# Designing a nanobody against a bacterial Rieske protein

The target is a bacterial Rieske domain-containing protein. The site in question consists mostly of loops, with a few strand residues and one helical residue.

Target sequence: MSDSAPRTRRAWPVAKVDEIPRGGRKVVEVAGRSVGVFNINGTFVAALNVCPHEGAPVCLGRVAGTTLPSSPGEFRWGREGEILTCPWHGWEFDLLTGRALADRRKRLRLYPVTVEDDTIFVTI

Starting binder, a 126-residue nanobody: EVQLVESGGGLVQPGGSLRLSCAASGRTFGIDYMAWYRQAPGKGRELVAGILSGGGPNYADSVKGRFTISRDNAKNTLYLQMNSLRPEDTAVYYCVALDLARVVDRLRDPDAYDYWGQGTLVTVSS

Modelled complex:
Amino acid sequence: MSDSAPRTRRAWPVAKVDEIPRGGRKVVEVAGRSVGVFNINGTFVAALNVCPHEGAPVCLGRVAGTTLPSSPGEFRWGREGEILTCPWHGWEFDLLTGRALADRRKRLRLYPVTVEDDTIFVTI
Amino acid sequence: EVQLVESGGGLVQPGGSLRLSCAASGRTFGIDYMAWYRQAPGKGRELVAGILSGGGPNYADSVKGRFTISRDNAKNTLYLQMNSLRPEDTAVYYCVALDLARVVDRLRDPDAYDYWGQGTLVTVSS
């Protein structure tokens, strides 16, 4: 039996679309929580600004790509603009799914995002 | 512009406790992550602990289980409860803060922090 009963949720206005250009982010306080809102190639993603590893402010970290699986002596780079790196221990997270790349059991807390009349809303 | 003022330092015996405070004032609306750094004599500055306004503390391995960071957002005040103090905890302790707009590669890089207090001295000695 799941212990994740439905919570009362509300859509909170957090920013206008033009405040967060592609590849940008804005860290805001929503309902008493620090939340990073990211524009990933036109898709808005909202994540709790707490690294699931050690509690660090993960949303202050760099968003870039990551190394891809490759043969020994080969370097492959990909997923540019999708990977958030925590500034504490360097854990990489897939912003689109929330999952840590090194340990799928760890994930960012993501929140639903909607856009109405050029206003970005985050449901918490 | 943000001002950070530390207090609560002093002389304490090994095994003792101290509680540090840091009062933040000025343009604090853009400050979400606050932390304590320390600098022992002849050593570099090191991150001790940090915390977001909504909680989520993080600690250096050397202080886990002995130090507790907390904050009172209504008072814009950061705290560090230091228990089981050791001579190696002797240092000047600095309150630091990050601007929310800042992209940070390493929290342990002292140059990542926009605001620094003047420091408060903690001496742990017999």

On the target, Val27, Pro57, Leu60, Pro87 and Trp88 offer nonpolar surface, Ser34, Asn49 and His89 offer polar groups, and Arg25, Glu54 and Arg62 carry charge. Numbering runs sequentially along each chain and follows no antibody scheme.

All structures and outcomes here are computed, with none measured in the laboratory. Each step makes replacements in the binder's recognition loops, or CDRs, and is compared with the parent, the best design so far.

## Step 1. Position 59

What does phenylalanine in place of Tyr59 do in CDR2?

Result: The variant scores about level with the parent, which stays. Either ring only grazes the target's Trp88, so the hydroxyl appears to matter little.

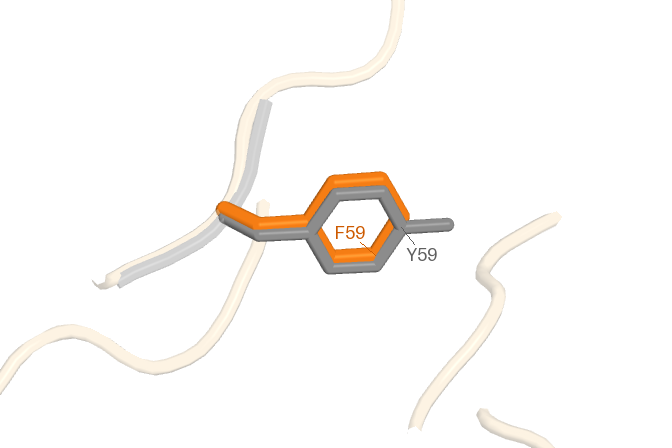
Phenylalanine in place of Tyr59, with the old side chain gray and the new orange; target residues, blue in close-ups, are too distant to appear. Throughout, dashed lines are the polar contacts of just the one model drawn; some don't hold up in repeat predictions, and the text doesn't count them.

## Step 2. Positions 104 and 107

How does CDR3 take threonine in place of Val104 and phenylalanine in place of Leu107?

Result: The pair is predicted to impair binding severely. In the parent, Val104 and Leu107 rest against the target's Pro87 and form backbone hydrogen bonds with its Leu60 and Pro87, respectively. The variant has no reliable pose, but added polarity or bulk may spoil this close fit.

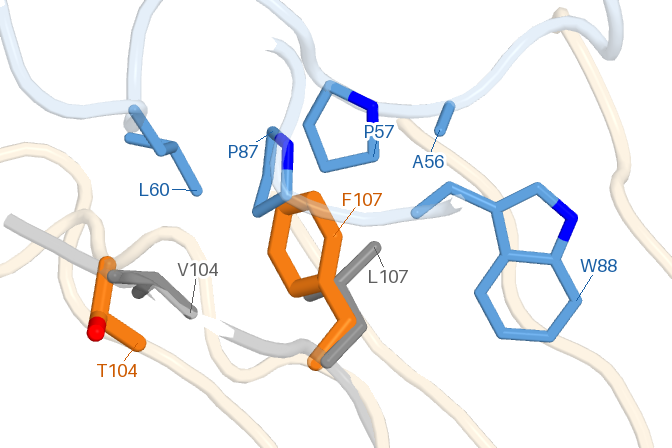
Threonine in place of Val104 and phenylalanine in place of Leu107, overlaid on the parent's pose near target Leu60, Pro87 and Trp88.

## Step 3. Positions 33 and 108

What about methionine in place of Tyr33 in CDR1, with phenylalanine in place of Arg108 in CDR3?

Result: This is a large predicted loss. The parent's Tyr33 lies against target Pro57, while its Arg108 hydrogen-bonds to target His89 and the Trp88 backbone. The variant cannot be placed with confidence, and either replacement could be responsible.

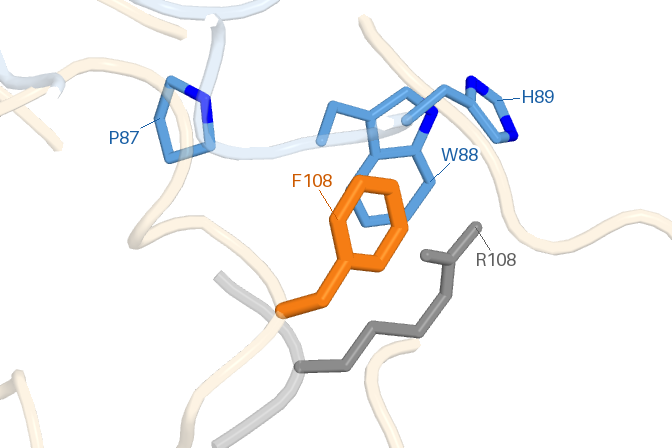
Phenylalanine in place of Arg108, overlaid on the parent's pose beside target Pro87, Trp88 and His89.

## Step 4. Positions 103 and 108

What follows from tyrosine in place of Val103 and asparagine in place of Arg108, both in CDR3?

Result: The variant scores below the parent. Tyr103 keeps valine's contact with target Arg62, adds a hydrogen bond to it and reaches target Gly61. Asn108 still meets target Trp88 but loses arginine's hydrogen bonds. New contacts evidently do not guarantee a better design.

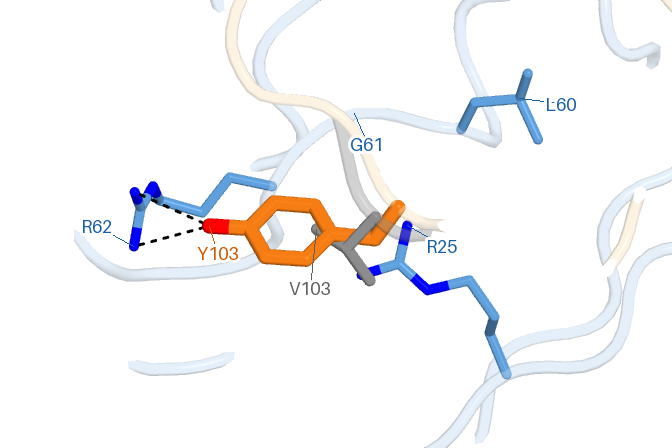
Tyrosine in place of Val103, near target Gly61 and Arg62.

## Step 5. Positions 102 and 105

Suppose CDR3 carries methionine in place of Arg102 and glutamine in place of Asp105. What happens?

Result: A much weaker binder is expected, and no dependable pose emerges. The parent's Arg102 only brushes target Leu60, whereas its Asp105 forms a salt bridge with target Arg62. Removing that negative charge is the likelier cause.

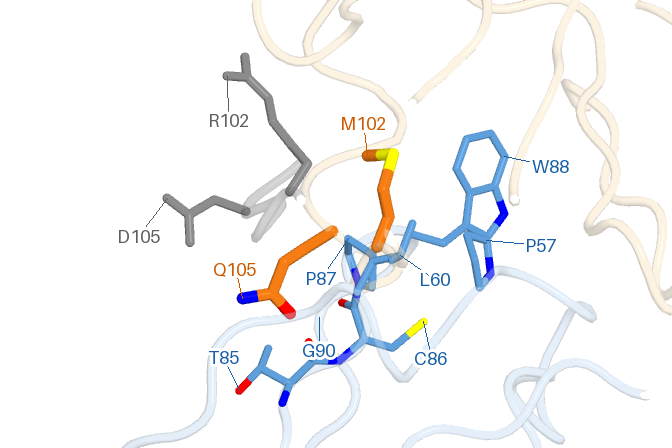
Methionine in place of Arg102 and glutamine in place of Asp105, overlaid on the parent's pose near target Leu60, Pro87 and Trp88.

## Step 6. Positions 59 and 103

How do leucine in place of Tyr59 and glutamate in place of Val103 fare?

Result: They are predicted to diminish binding. Leu59, like tyrosine, hardly reaches target Trp88. Glu103 keeps the contact with target Arg62 and adds a salt bridge to target Arg25, so the contacts do not explain the decline.

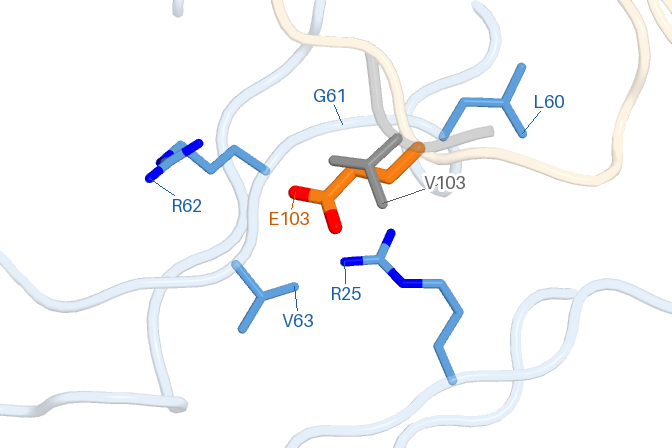
Glutamate in place of Val103, near target Arg25 and Arg62.

## Step 7. Position 29

What does serine in place of Phe29 do in CDR1?

Result: Predicted binding is essentially unchanged, and the parent stays. Neither side chain has a steady target contact. The binder's Leu100 loses touch with target Val27, at no evident cost.

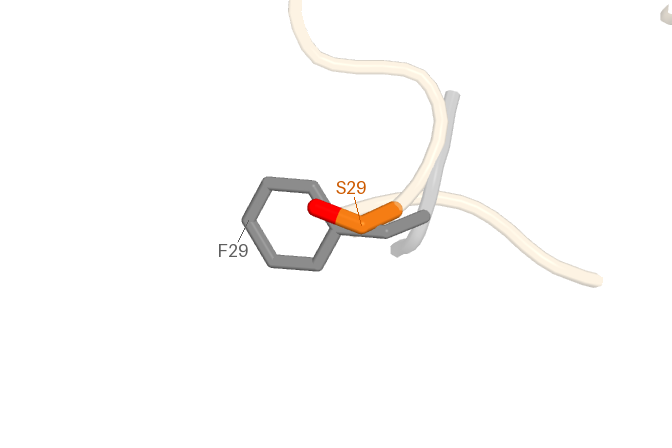
Serine in place of Phe29, with no target residue near enough to draw.

## Step 8. Position 106

And what of leucine in place of Arg106 in CDR3?

Result: It is predicted to impair binding. Arginine skims target Pro87, and leucine skims both Pro87 and Trp88. These faint contacts explain little, though a hydrophobic side chain may suit this peripheral position poorly.

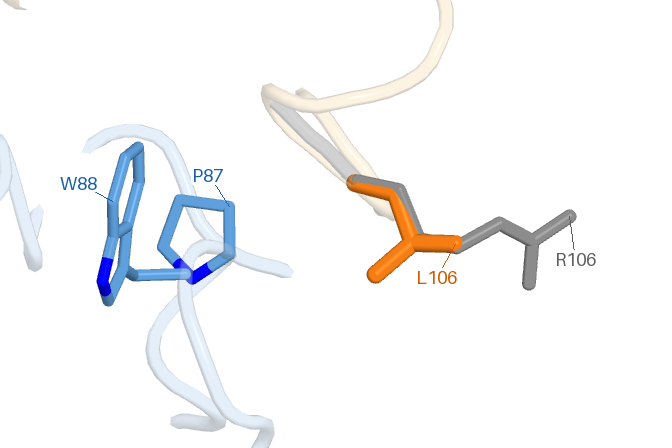
Leucine in place of Arg106, beside target Pro87 and Trp88.

## Step 9. Positions 57 and 59

What happens in CDR2 with alanine in place of the binder's Pro57 and methionine in place of Tyr59?

Result: The pair is predicted to improve binding and becomes the parent. Both positions remain marginal, with Ala57 now grazing target Ala56 as well as Glu54 and Gly55. Between them, however, the binder's Asn58 gains contact with target Trp88. Removing proline's constraint may let the segment settle, though neither replacement is tested alone.

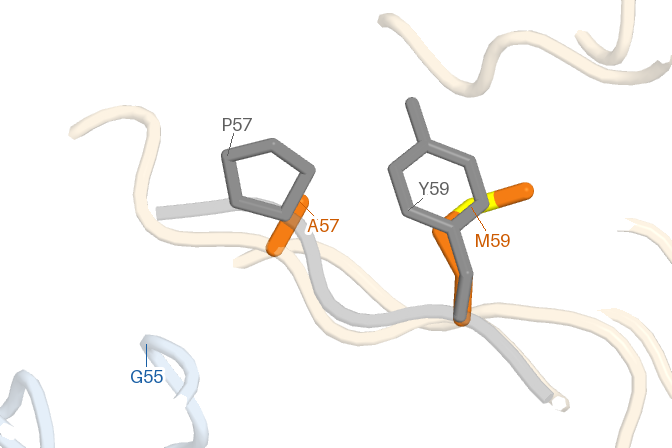
Alanine in place of the binder's Pro57 and methionine in place of Tyr59, near target Gly55.

## Step 10. Positions 52 and 106

What comes of asparagine in place of Leu52 in CDR2, with serine in place of Arg106?

Result: This is a predicted gain, and both are carried forward. Leu52 lies against target Asn49 and Pro57, whereas Asn52 meets target Ser34 and hydrogen-bonds to the Asn49 backbone, a natural partner for an amide. The binder's Asp32 also gains target Val27, and its Tyr33 and Leu98 gain target Leu60, suggesting that the pair reseats the loops.

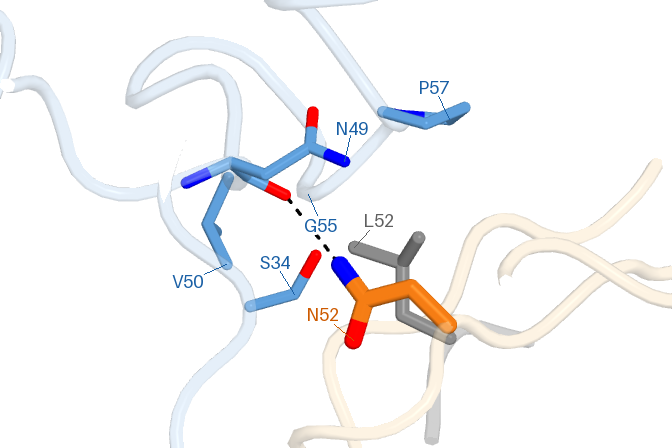
Asparagine in place of Leu52, near target Ser34, Asn49 and Pro57.

## Step 11. Positions 105 and 108

How does the design respond to glutamate in place of both Asp105 and Arg108?

Result: It scores below the parent. Glu105 touches target Arg62 but loses the salt bridge despite keeping the charge, which suggests that length matters. Glu108 stays against target Trp88 without arginine's hydrogen bond to its backbone. The effects cannot be separated.

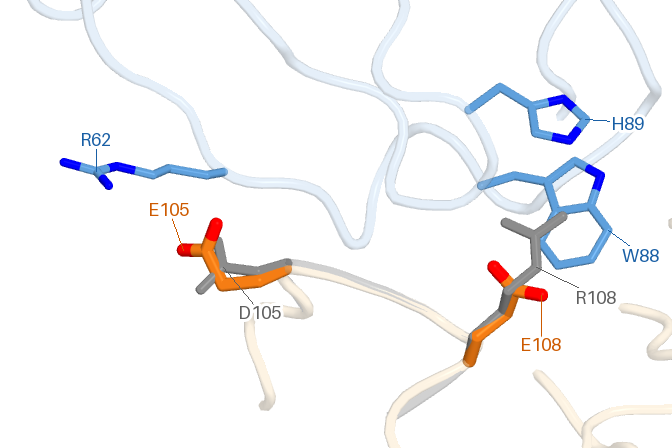
Glutamate in place of Asp105 and Arg108, with target Arg62, Trp88 and His89.

## Step 12. Positions 59 and 108

What about tyrosine in place of Met59, with glycine in place of Arg108?

Result: The variant scores about the same as the parent, which is retained. Glycine gives up arginine's hydrogen bond and most of its contact with target Trp88, and the binder's Asn58 loses Trp88 too. The contacts do not explain the tie, which cautions against blaming other losses on Arg108's removal alone.

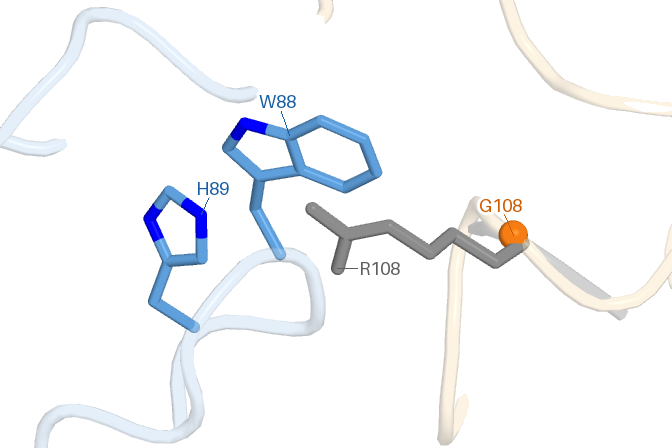
Glycine in place of Arg108, near target Trp88 and His89.

## Step 13. Positions 100 and 108

What do tryptophan in place of Leu100 and valine in place of Arg108 do in CDR3?

Result: A weaker binder is expected. Trp100 meets target Lys26 instead of Val27, and Val108 touches target Trp88 without a hydrogen bond. The binder's Asp32 gains a hydrogen bond to target Asn49, while its Leu98 loses target Leu60. The bulky indole may be shifting the loop.

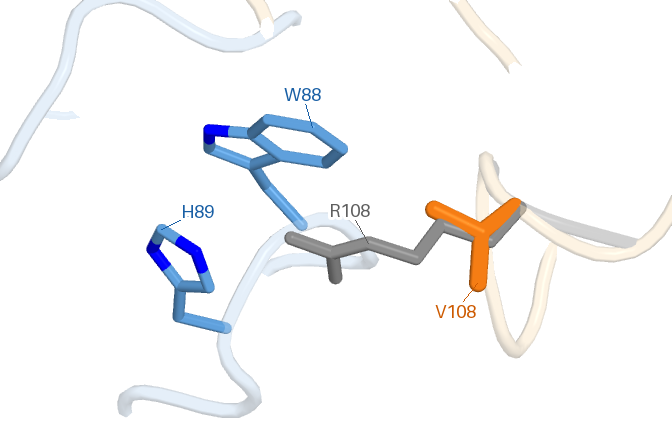
Valine in place of Arg108, near target Trp88 and His89.

## Step 14. Positions 52 and 57

What follows from leucine in place of Asn52 and proline in place of Ala57?

Result: Restoring these starting residues is predicted to diminish binding. Leu52 rests on target Asn49, Val50 and Pro57, but its side chain cannot hydrogen-bond. The binder's Pro57 no longer grazes target Ala56, and the contacts gained with target Val27 and Leu60 in step 10 disappear. This supports Asn52, Ala57 or both.

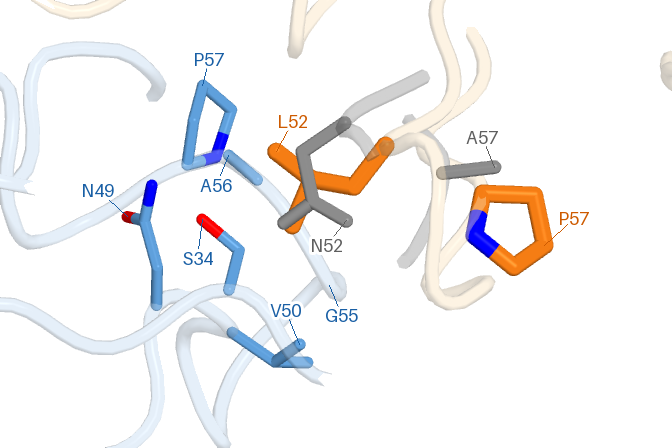
Leucine in place of Asn52 and proline in place of Ala57, near target Ser34, Asn49, Val50 and Pro57.

## Step 15. Positions 52 and 105

What if leucine in place of Asn52 comes with valine in place of Asp105?

Result: The variant scores far below the parent. The hydrogen bond to target Asn49 goes again, as do some contacts with target Val27 and Leu60. Val105 also forfeits the salt bridge to target Arg62, plausibly explaining the steeper fall. A hydrogen bond gained between the binder's Arg108 and target His89 does not compensate.

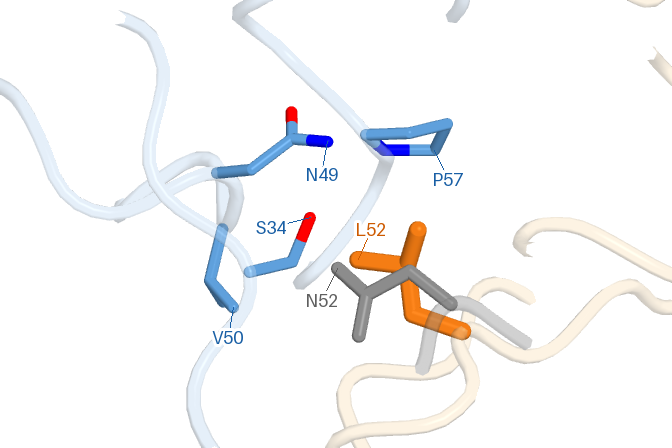
Leucine in place of Asn52, with target Ser34, Asn49 and Pro57.

## Step 16. Position 98

What does isoleucine in place of Leu98 do in CDR3?

Result: It is predicted to boost binding, and the variant becomes the parent. Ile98 makes less contact with target Leu60 than leucine does, yet the binder's Arg108 gains a hydrogen bond to target His89. Branching nearer the backbone may help indirectly by shaping the loop.

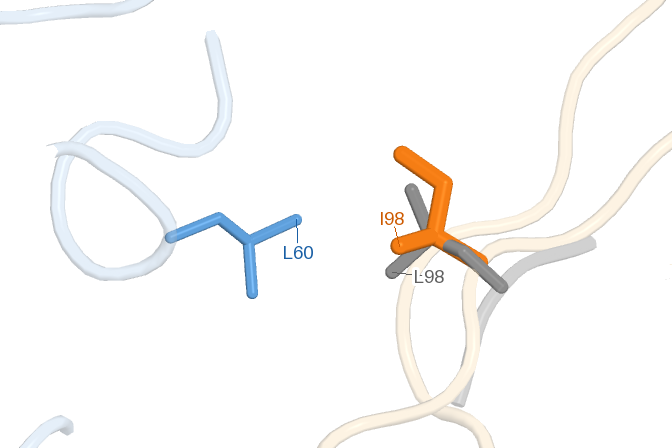
Isoleucine in place of Leu98, beside target Leu60.

## Step 17. Position 33

How does lysine in place of Tyr33 fare?

Result: The predicted loss is large, with no trustworthy pose. The parent's tyrosine covers target Pro57 and Leu60, and a flexible, charged side chain is probably a poor substitute on that nonpolar patch.

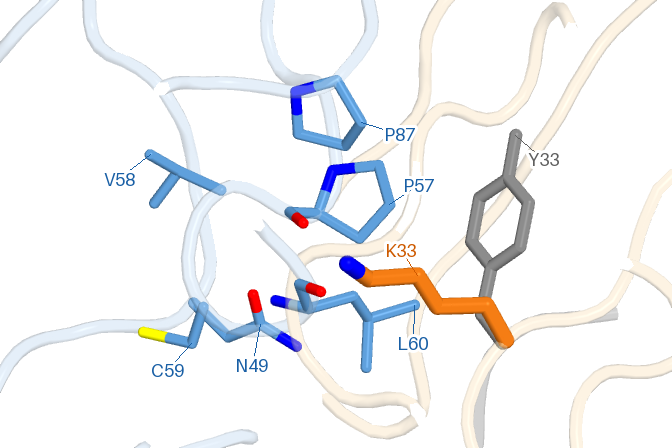
Lysine in place of Tyr33, overlaid on the parent's pose near target Pro57 and Leu60.

## Step 18. Positions 106 and 108

What happens with proline in place of Ser106 and glycine in place of Arg108?

Result: The pair is predicted to impair binding greatly, and its placement is uncertain. The parent's Ser106 only skims target Pro87, while its Arg108 hydrogen-bonds to target Trp88 and His89. Since glycine is tolerated in step 12, albeit in another background, proline distorting the backbone beside the binder's Leu107 is the likelier cause.

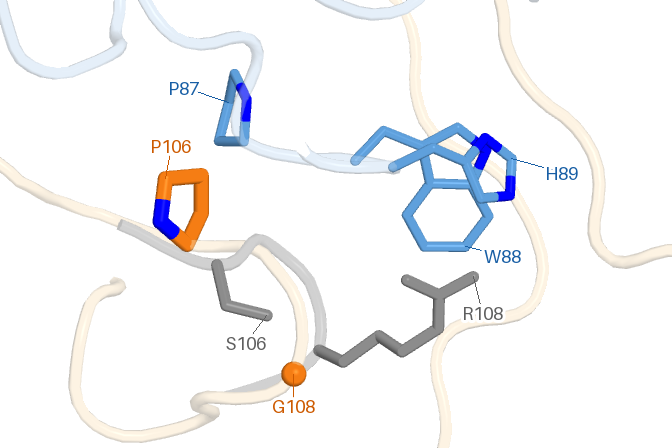
Proline in place of Ser106 and glycine in place of Arg108, overlaid on the parent's pose near target Pro87, Trp88 and His89.

## What this target wants

The best design comes from step 16 and scores far above the start, with a confidently predicted interface. It carries Asn52, Ala57, Met59, Ile98 and Ser106.

Final sequence: EVQLVESGGGLVQPGGSLRLSCAASGRTFGIDYMAWYRQAPGKGRELVAGINSGGGANMADSVKGRFTISRDNAKNTLYLQMNSLRPEDTAVYYCVAIDLARVVDSLRDPDAYDYWGQGTLVTVSS

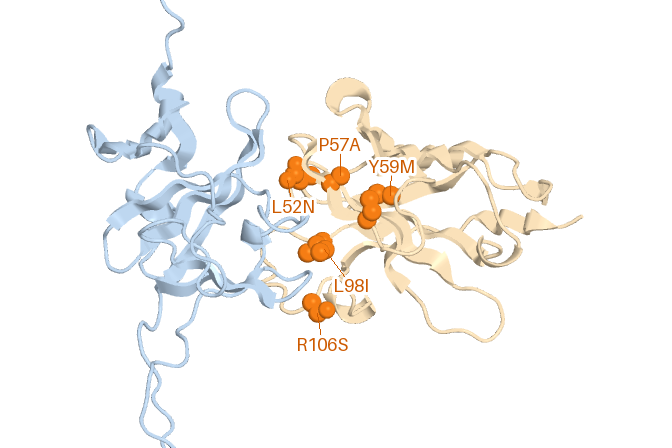
The final complex, with the target pale blue, the binder pale orange and side chains that differ from the start as orange spheres.

The predictions favor a binder that covers the target's Pro57, Leu60, Pro87 and Trp88 with an aromatic Tyr33 and aliphatic Val104 and Leu107, the latter two also pairing backbone to backbone with the target. Around that core, they favor a short acid at 105 for target Arg62 and a small amide at 52 for the target's Asn49 backbone. The binder's Arg108 engages target Trp88 and His89, though it appears dispensable in one background. Its framework residues Leu47 and Lys64 meet target Trp88 and Glu54, respectively, but remain untested.

At the binder's margins, the predictions favor isoleucine at 98 and, as parts of pairs, small residues at 57 and 106. They disfavor lysine at 33 and leucine at 106. With less certainty, because the replacements come in pairs, they also argue against proline at 106, larger residues at 100 or 103, and any change to Val104, Asp105 or Leu107.